User: How can a nanobody grip a surface that mixes charged, polar and greasy side chains, when every polar group it buries must give up water? The target is YoeB, a putative mRNA interferase from the Bacteroidota/Chlorobiota group.

Target sequence: MRLVRLDPDAVRDLAWWKGRHPQSVHKVVDLIDSIQHRPFDGPGNPEPLIGQLKGLWSRRIDDTHWLVYDVTADGIRVLACRYKLDEG

Starting nanobody: QVQLVESGGGPVEAGGSLRLSCAASGRTDDIYFMAWFRQAPGKEREFLSVLSRLVTSASIADSVKGRFTMSRDPAKITVYLQMNGLKPEDTAVYYCAAASELSPRSDSRPSAYDDWGQGTQVTVSS

Backbone model:
């Protein structure tokens, strides 16, 4: 089982979800659990990011928010879980 | 909306240095990327550097790597462009840009950015 570390921004994002839409915290936890077992496959349409964020990965939380994470030798680093991507 | 105000431009002699600043105001919590571009007379806008809220190291265009660096004030939404070893070909209007959403496929194209400053002139004399 891979260890999971939440960056300060990701902790702040979770607190935001808890205050605004607590059911989305459950979705974020489910995505993190999936990432622990299968970092590059599974729910939330995992995609590698490019450009400035090259080397990081995303999973969809809902229509407008994504979880951004890194797979390191030490485990999983969650950088954000309120991040918005422009898909258009 | 985000408002961006550049400062620090002006005349400088070749070999000199300038530090540009861009202060953001408005809906700054939604900014994920801030970038520097420039536009020389008769040319298209050129990407120089970008810094995401999520990372600490800026991406710098190859054309200015080693001479230009980008940084951010952690206490507020202000980014800087430190320009060293300036040359006459660096003469341009320098622009700050911000994006609240960004396609993962392109962060170096002007069309990726929602908000722009009005620009600051840098003129490098020989």
């Amino acid at each position: 089982m891979r260890l999971v570390r939440l960056d300060p921004d990701a902790v702040r994002d979770l607190a935001w979800w808890k205050g605004r839409h607590p059911q989305s915290v459950h979705k974020v936890v489910d995505l993190i659990d999936s990432i622990q077992h299968r970092p590059f496959d599974g729910p939330g349409n995992p995609e590698p990011l490019i450009g400035q964020l090259k080397g990081l990965w995303s999973r969809r939380i809902d229509d407008t928010h994504w979880l951004v994470y890194d797979v390191t030798a030490d485990g999983i680093r969650v950088l954000a879980c309120r991040y918005k991507l422009d898909e258009g | 909306q985000v408002q961006l105000v550049e400062s620090g431009g002006g005349p400088v002699e070749a070999g000199g240095s300038l530090r540009l600043s861009c202060a953001a105001s408005g809906r700054t919590d939604d900014i994920y990327f801030m970038a520097w571009f420039r536009q020389a007379p008769g040319k298209e806008r050129e990407f120089l550097s970008v810094l995401s809220r999520l990372v600490t190291s800026a991406s710098i265009a190859d054309s200015v790597k080693g001479r230009f660096t980008m940084s951010r004030d952690p206490a507020k939404i202000t980014v800087y462009l430190q320009m060293n070893g300036l040359k006459p070909e660096d003469t341009a209007v320098y622009y700050c840009a911000a994006a609240s959403e960004l396609s993962p496929r392109s962060d170096s194209r002007p069309s990726a950015y929602d908000d722009w400053g009005q620009g600051t002139q840098v003129t490098v004399s020989s």

Expert: It has to cover nonpolar patches while offering buried polar groups new partners. All structures and binding outcomes here are computer predictions, not measurements. Numbering runs sequentially along each chain, not by an antibody scheme. Residues belong to the nanobody unless assigned to the target.

User: The first step combines p.Ser52Tyr and p.Ser57Asp in CDR2 with p.Asp107Lys in CDR3. What happens?

Expert: Predicted affinity falls, and no reliable pose emerges. All three original residues hydrogen-bond with target Gln52. Added bulk or altered charge may disturb that network, but the edits cannot be separated.

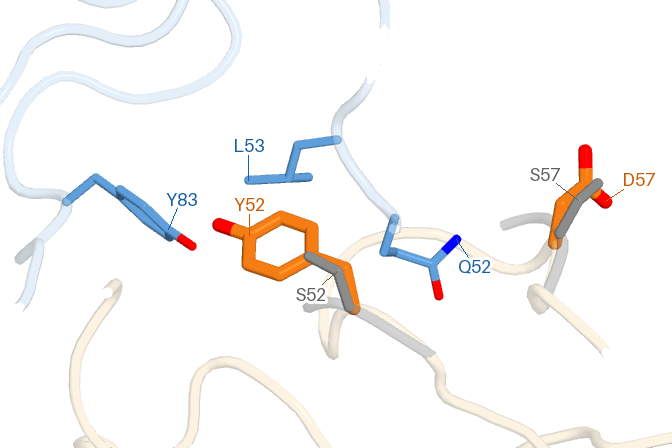
Edits p.Ser52Tyr and p.Ser57Asp overlaid on the earlier pose near target Gln52 and Tyr83, with old side chains gray, new ones orange and target residues blue. These views use one predicted model apiece and draw its polar contacts as dashes; the text follows the consensus of the predictions, so the two can differ.

User: What about p.Leu51Tyr alone?

Expert: It lowers predicted affinity and leaves the pose uncertain. Leu51 makes a backbone hydrogen bond with target Gln52. Tyrosine has the same backbone, so its ring may instead disturb the loop's shape.

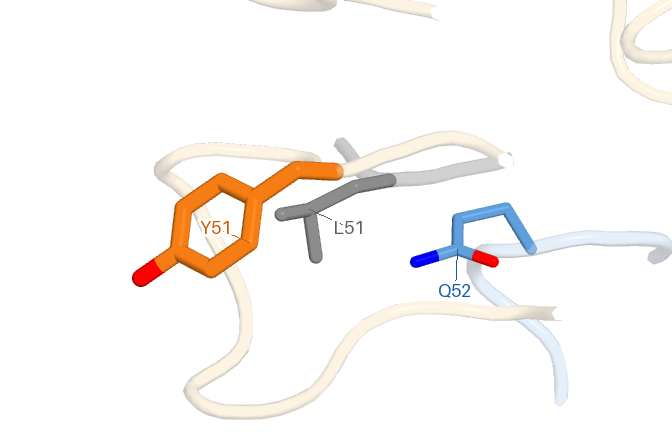
Edit p.Leu51Tyr beside target Gln52.

User: And p.Ser52Phe, p.Ser57Glu and p.Ser59Thr?

Expert: Again predicted affinity falls, without a dependable pose. Each serine hydrogen-bonds with target Gln52, and each replacement is larger, so crowding is plausible.

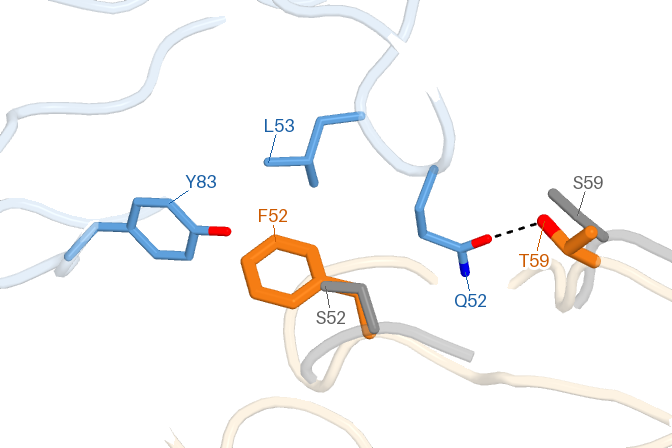
Edits p.Ser52Phe and p.Ser59Thr near target Gln52, Leu53 and Tyr83.

User: How do p.Tyr32Arg, p.Leu51Gly and p.Arg105His fare?

Expert: Predicted affinity drops, and the nanobody cannot be placed with confidence. Tyr32, in CDR1, lies against target Tyr83 and hydrogen-bonds to target Arg82's backbone, while Arg105 rests on target Ile50. Losing the ring could hurt, as could a more flexible CDR2.

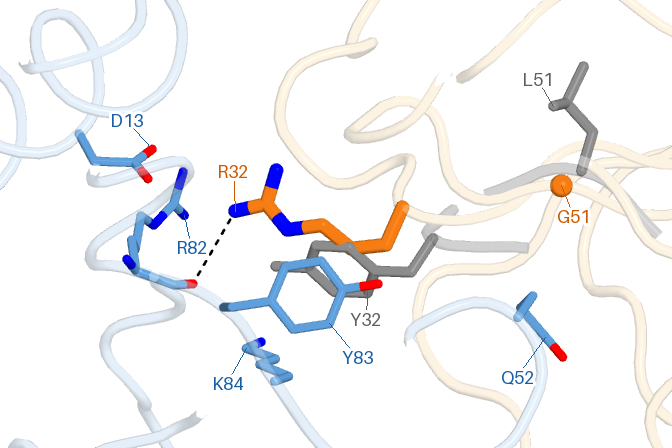
Edits p.Tyr32Arg and p.Leu51Gly near target Gln52, Arg82 and Tyr83.

User: What does p.Leu54Gly do?

Expert: Predicted affinity falls, with no trustworthy pose. In CDR2, Leu54 nestles against target Leu53, Val68, Leu79, Ala80 and Tyr83. Glycine has no side chain to cover this hydrophobic patch, which probably explains the loss.

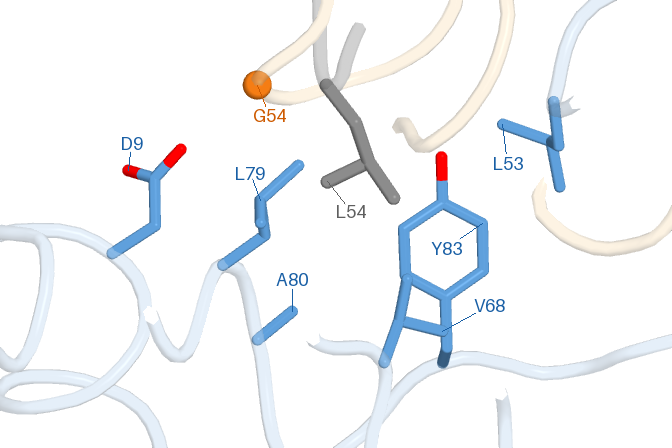
Edit p.Leu54Gly among target Leu53, Val68, Leu79, Ala80 and Tyr83.

User: Next come p.Phe33Tyr, p.Ser52Asn and p.Ser57Thr.

Expert: Predicted affinity rises sharply, making this the best design so far. Tyr33 trades phenylalanine's packing on target Gln52, Leu53 and Tyr83 for a hydrogen bond to that tyrosine. Asn52 also bonds to it, keeps the backbone bond with target Gln52 and reaches target Leu53. Thr57 only grazes target Gln52, and framework Lys76 gains a salt bridge with target Asp9. Satisfying the target tyrosine's hydroxyl may be the benefit, though no edit earns sole credit.

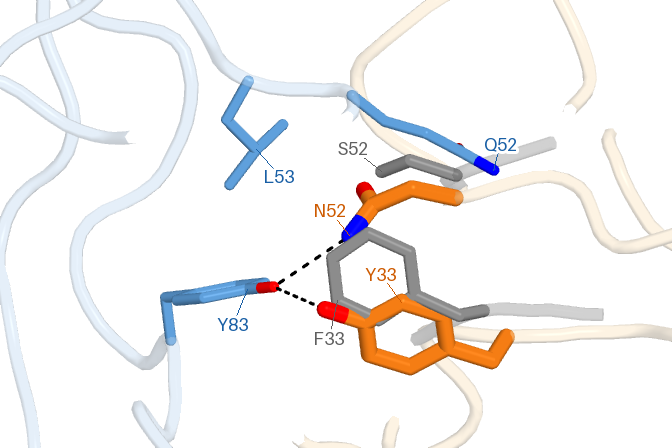
Edits p.Ser52Asn and p.Phe33Tyr around target Gln52, Leu53 and Tyr83.

User: On that new base, what of p.Asn52Ile, p.Ser100Lys and p.Ser103Tyr?

Expert: A steep fall in predicted affinity follows, with no credible pose. Isoleucine cannot reproduce Asn52's side-chain hydrogen bond to target Tyr83. The CDR3 edits may matter too: Ser100 brushes target Lys84, and Ser103 has a backbone bond with target Asp86.

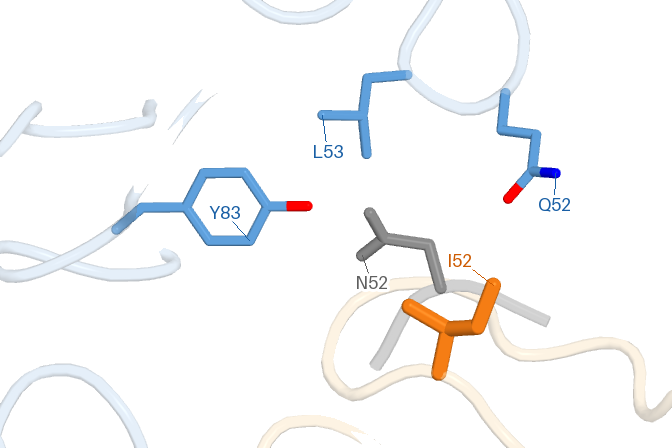
Edit p.Asn52Ile near target Gln52, Leu53 and Tyr83.

User: And p.Leu54Glu, p.Val55Met and p.Leu102Tyr?

Expert: Predicted affinity falls heavily, and the pose is unresolved. Glutamate would put a charge on the hydrophobic patch beneath Leu54, a likely penalty. Val55's contact with target Gln52 and Leu102's light touch on target Asp86 could also suffer.

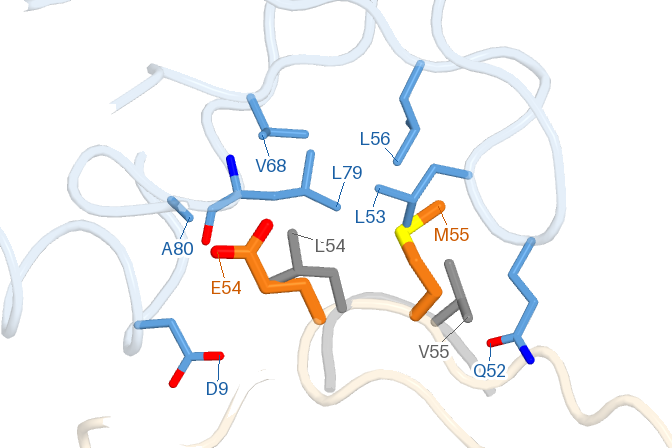
Edits p.Leu54Glu and p.Val55Met overlaid on the earlier pose near target Gln52, Val68 and Leu79.

User: What comes of p.Tyr32Trp?

Expert: Predicted affinity rises, and this becomes the best design so far. Tyr32 packs only against target Tyr83, whereas tryptophan also reaches target Ala80 and Arg82. Its broader ring appears to cover more of this surface.

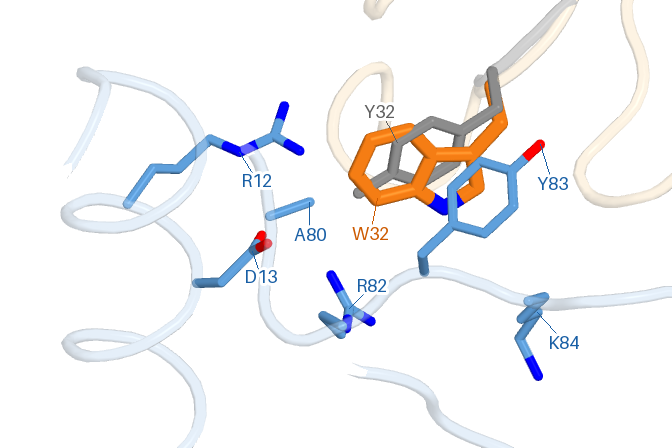
Edit p.Tyr32Trp beside target Ala80, Arg82 and Tyr83.

User: With Trp32 kept, how about p.Thr28Ser, p.Asp29Glu and p.Leu54Phe?

Expert: They bring a large fall in predicted affinity and no reliable pose. Thr28 has no lasting target contact, while Asp29 forms a salt bridge with target Arg82 and a backbone bond with target Arg12. Phenylalanine is hydrophobic, but its rigid ring may not fit where Leu54 does.

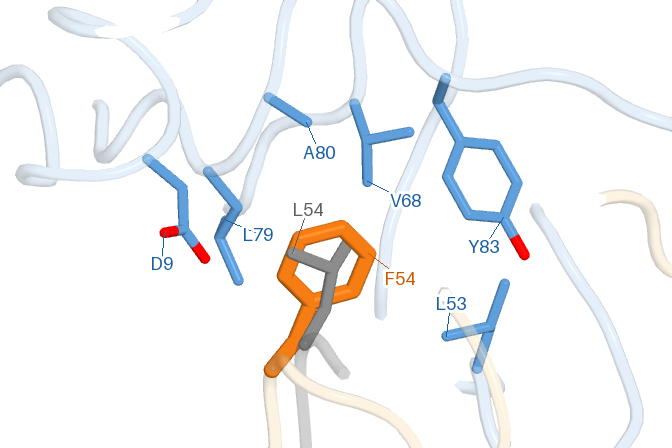
Edit p.Leu54Phe near target Val68, Leu79, Ala80 and Tyr83.

User: And p.Asp29Glu by itself?

Expert: Predicted affinity holds about level, so Asp29 stays. Glutamate exchanges both of aspartate's interactions for a backbone bond with target Arg82. The salt bridge thus seems dispensable, and the previous loss more likely involves the other edits.

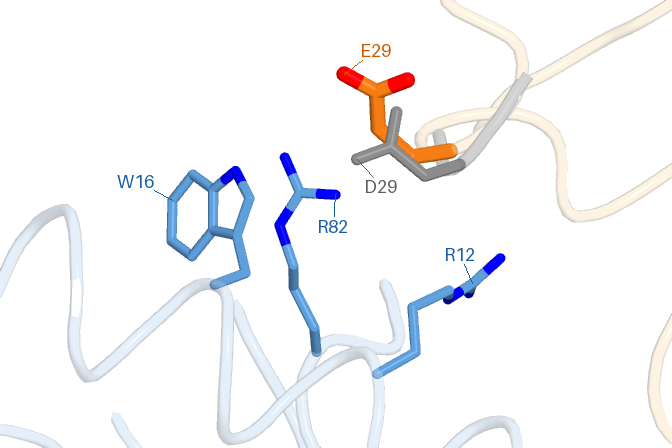
Edit p.Asp29Glu near target Arg12, Trp16 and Arg82.

User: What follows from p.Leu54Gln, p.Leu102Met and p.Arg105Ser?

Expert: Predicted affinity falls far, with the pose in doubt. Leu102 hardly meets the target, and Arg105 now has no steady contact. Suspicion therefore rests on glutamine, whose polar amide suits Leu54's greasy patch poorly.

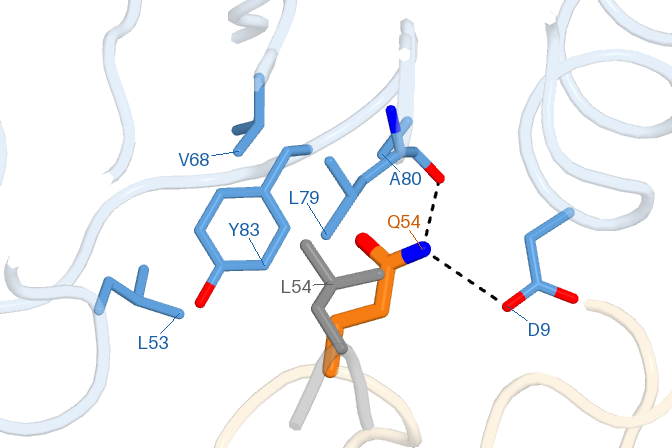
Edit p.Leu54Gln near target Val68, Leu79, Ala80 and Tyr83.

User: What about p.Ser100Arg in CDR3?

Expert: Predicted affinity rises, giving a new best design so far. Arginine, like serine, only skims target Lys84, and Glu101 moves near the similarly charged target Asp86. These contacts do not explain the gain.

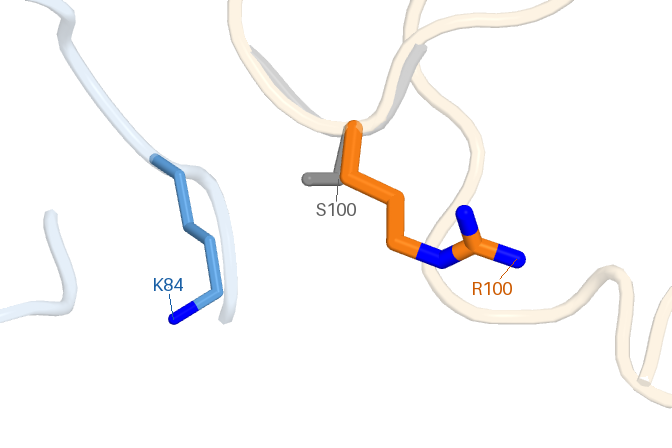
Edit p.Ser100Arg beside target Lys84.

User: Keeping Arg100, what does the reversal p.Trp32Tyr do?

Expert: It cuts predicted affinity sharply. Tyrosine retains target Tyr83 but loses target Ala80 and Arg82, supporting the idea that the larger ring's coverage matters.

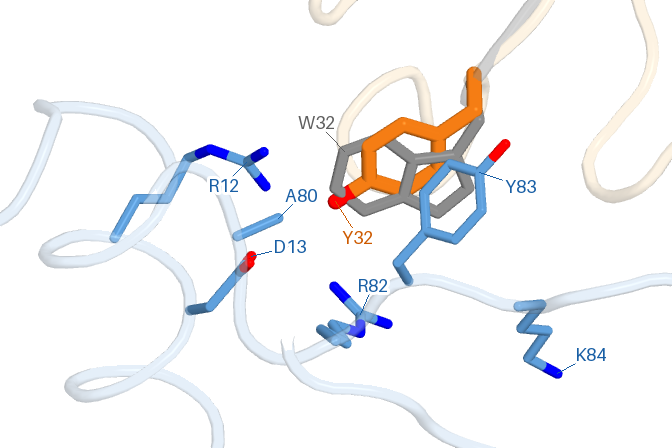
Edit p.Trp32Tyr beside target Ala80, Arg82 and Tyr83.

User: And p.Tyr33Ile in CDR1?

Expert: The fall in predicted affinity is large. Tyr33's hydrogen bond to target Tyr83 disappears, and isoleucine finds no stable contact. Asp29 also loses target Arg12 and Arg82, and Arg53 stops packing on target Asp9, suggesting that Tyr33 helps seat the surrounding loops.

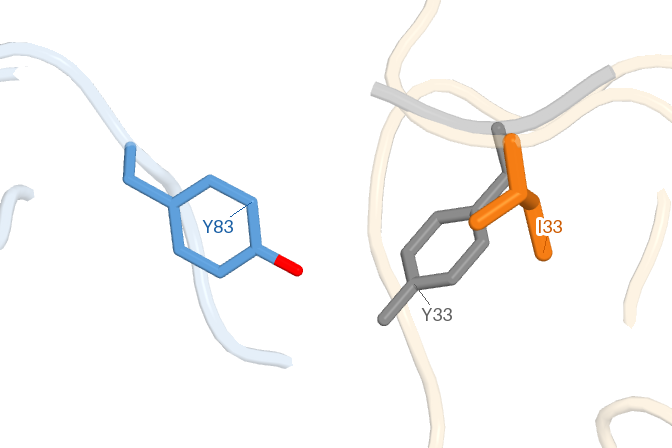
Edit p.Tyr33Ile near target Tyr83.

User: How does p.Pro104Asn do?

Expert: Predicted affinity falls. In CDR3, Pro104 sits against target Ile50, which asparagine scarcely reaches. Proline's rigid, nonpolar ring probably suits that hydrophobic neighbor better.

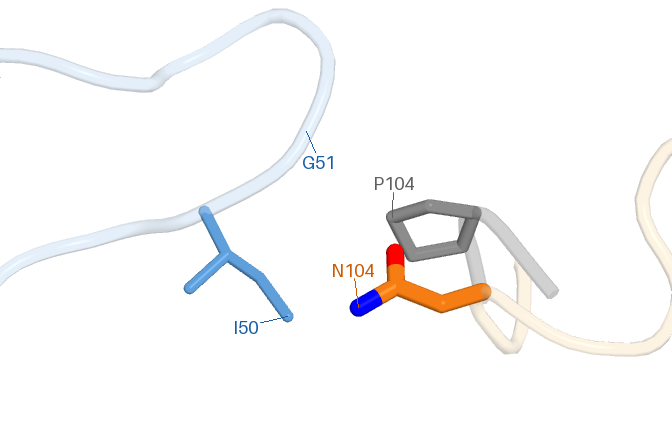
Edit p.Pro104Asn beside target Ile50 and Gly51.

User: What about p.Arg27Asn in CDR1?

Expert: Predicted affinity is essentially unchanged, and the edit is not kept. Asparagine removes a positive charge near target Arg20 and makes no steady contact, while Asp29 loses its salt bridge to target Arg82. The effects may cancel, or both may be minor.

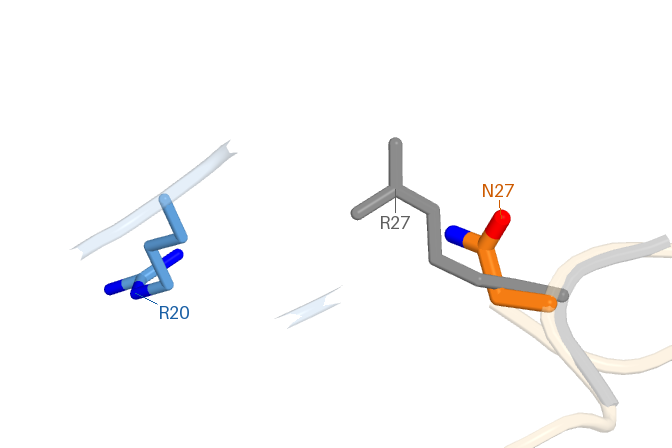
Edit p.Arg27Asn near target Arg20.

User: And p.Asp29Trp, p.Asn52Met and p.Leu102Glu?

Expert: Predicted affinity falls steeply, and the pose shifts. Trp29 gives up the salt bridge but lies against target Trp16, while Arg53 and Arg72 pair with target Asp13 and Asp9, respectively. Glu102 has no steady contact. Neither Met52 nor Tyr33 hydrogen-bonds to target Tyr83, and Trp32 leaves target Ala80 and Arg82. The new contacts apparently cannot replace that central cluster.

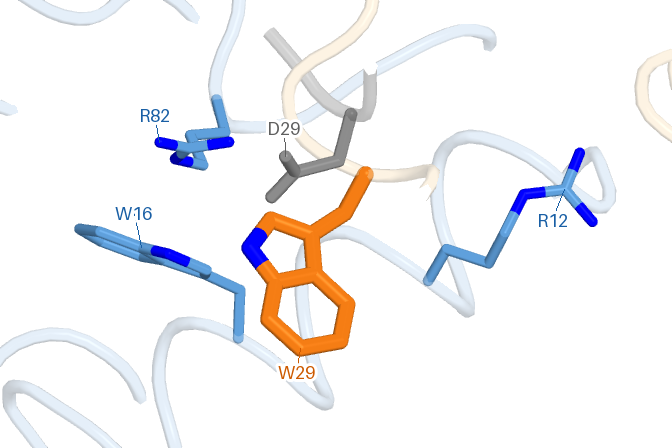
Edit p.Asp29Trp near target Arg12, Trp16 and Arg82.

User: What happens with p.Trp32Glu, p.Leu54Met and p.Ala58Asn?

Expert: Predicted affinity drops greatly, with no convincing pose. Glutamate removes Trp32's broad ring, and methionine replaces Leu54's branched shape; either could spoil the packing. Ala58 has only a glancing contact with target Gln52.

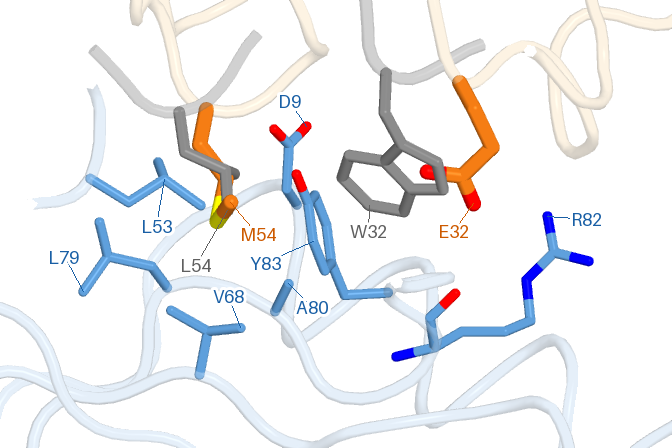
Edits p.Leu54Met and p.Trp32Glu near target Leu79, Ala80, Arg82 and Tyr83.

User: Which design is best overall?

Expert: The one carrying p.Tyr32Trp, p.Phe33Tyr, p.Ser52Asn, p.Ser57Thr and p.Ser100Arg. Its predicted affinity is far above the start's, and its interface is modelled with confidence.

Final nanobody: QVQLVESGGGPVEAGGSLRLSCAASGRTDDIWYMAWFRQAPGKEREFLSVLNRLVTTASIADSVKGRFTMSRDPAKITVYLQMNGLKPEDTAVYYCAAARELSPRSDSRPSAYDDWGQGTQVTVSS

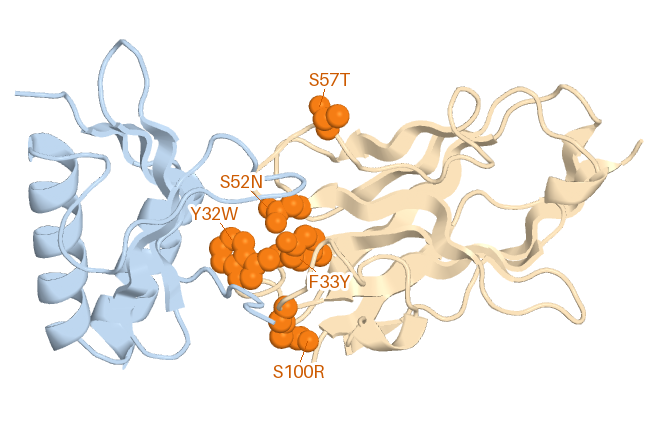
The final complex, with the target pale blue, the nanobody pale orange and side chains that differ from the start as orange spheres.

User: So what does this target want from a binder?

Expert: The predictions favor an interface centered on target Tyr83, with a broad aromatic ring at nanobody position 32 and hydrogen-bonding partners at 33 and 52: tryptophan, tyrosine and asparagine, respectively. They favor leucine at 54 against target Val68, Leu79 and Ala80, proline at 104 against target Ile50, and a CDR2 that keeps its hydrogen bonds with target Gln52. Arginine at 100 is preferred to serine for unclear reasons, while positions 27 and 29 tolerate some change.

They argue against shrinking the ring at 32, putting isoleucine at 33, or replacing Leu51 or Leu54. Larger hydrophobic residues at 52 also fare poorly, although that evidence, like most at 54, comes from combined edits. Extra salt bridges do not appear worth disturbing the packing and hydrogen bonds around target Tyr83.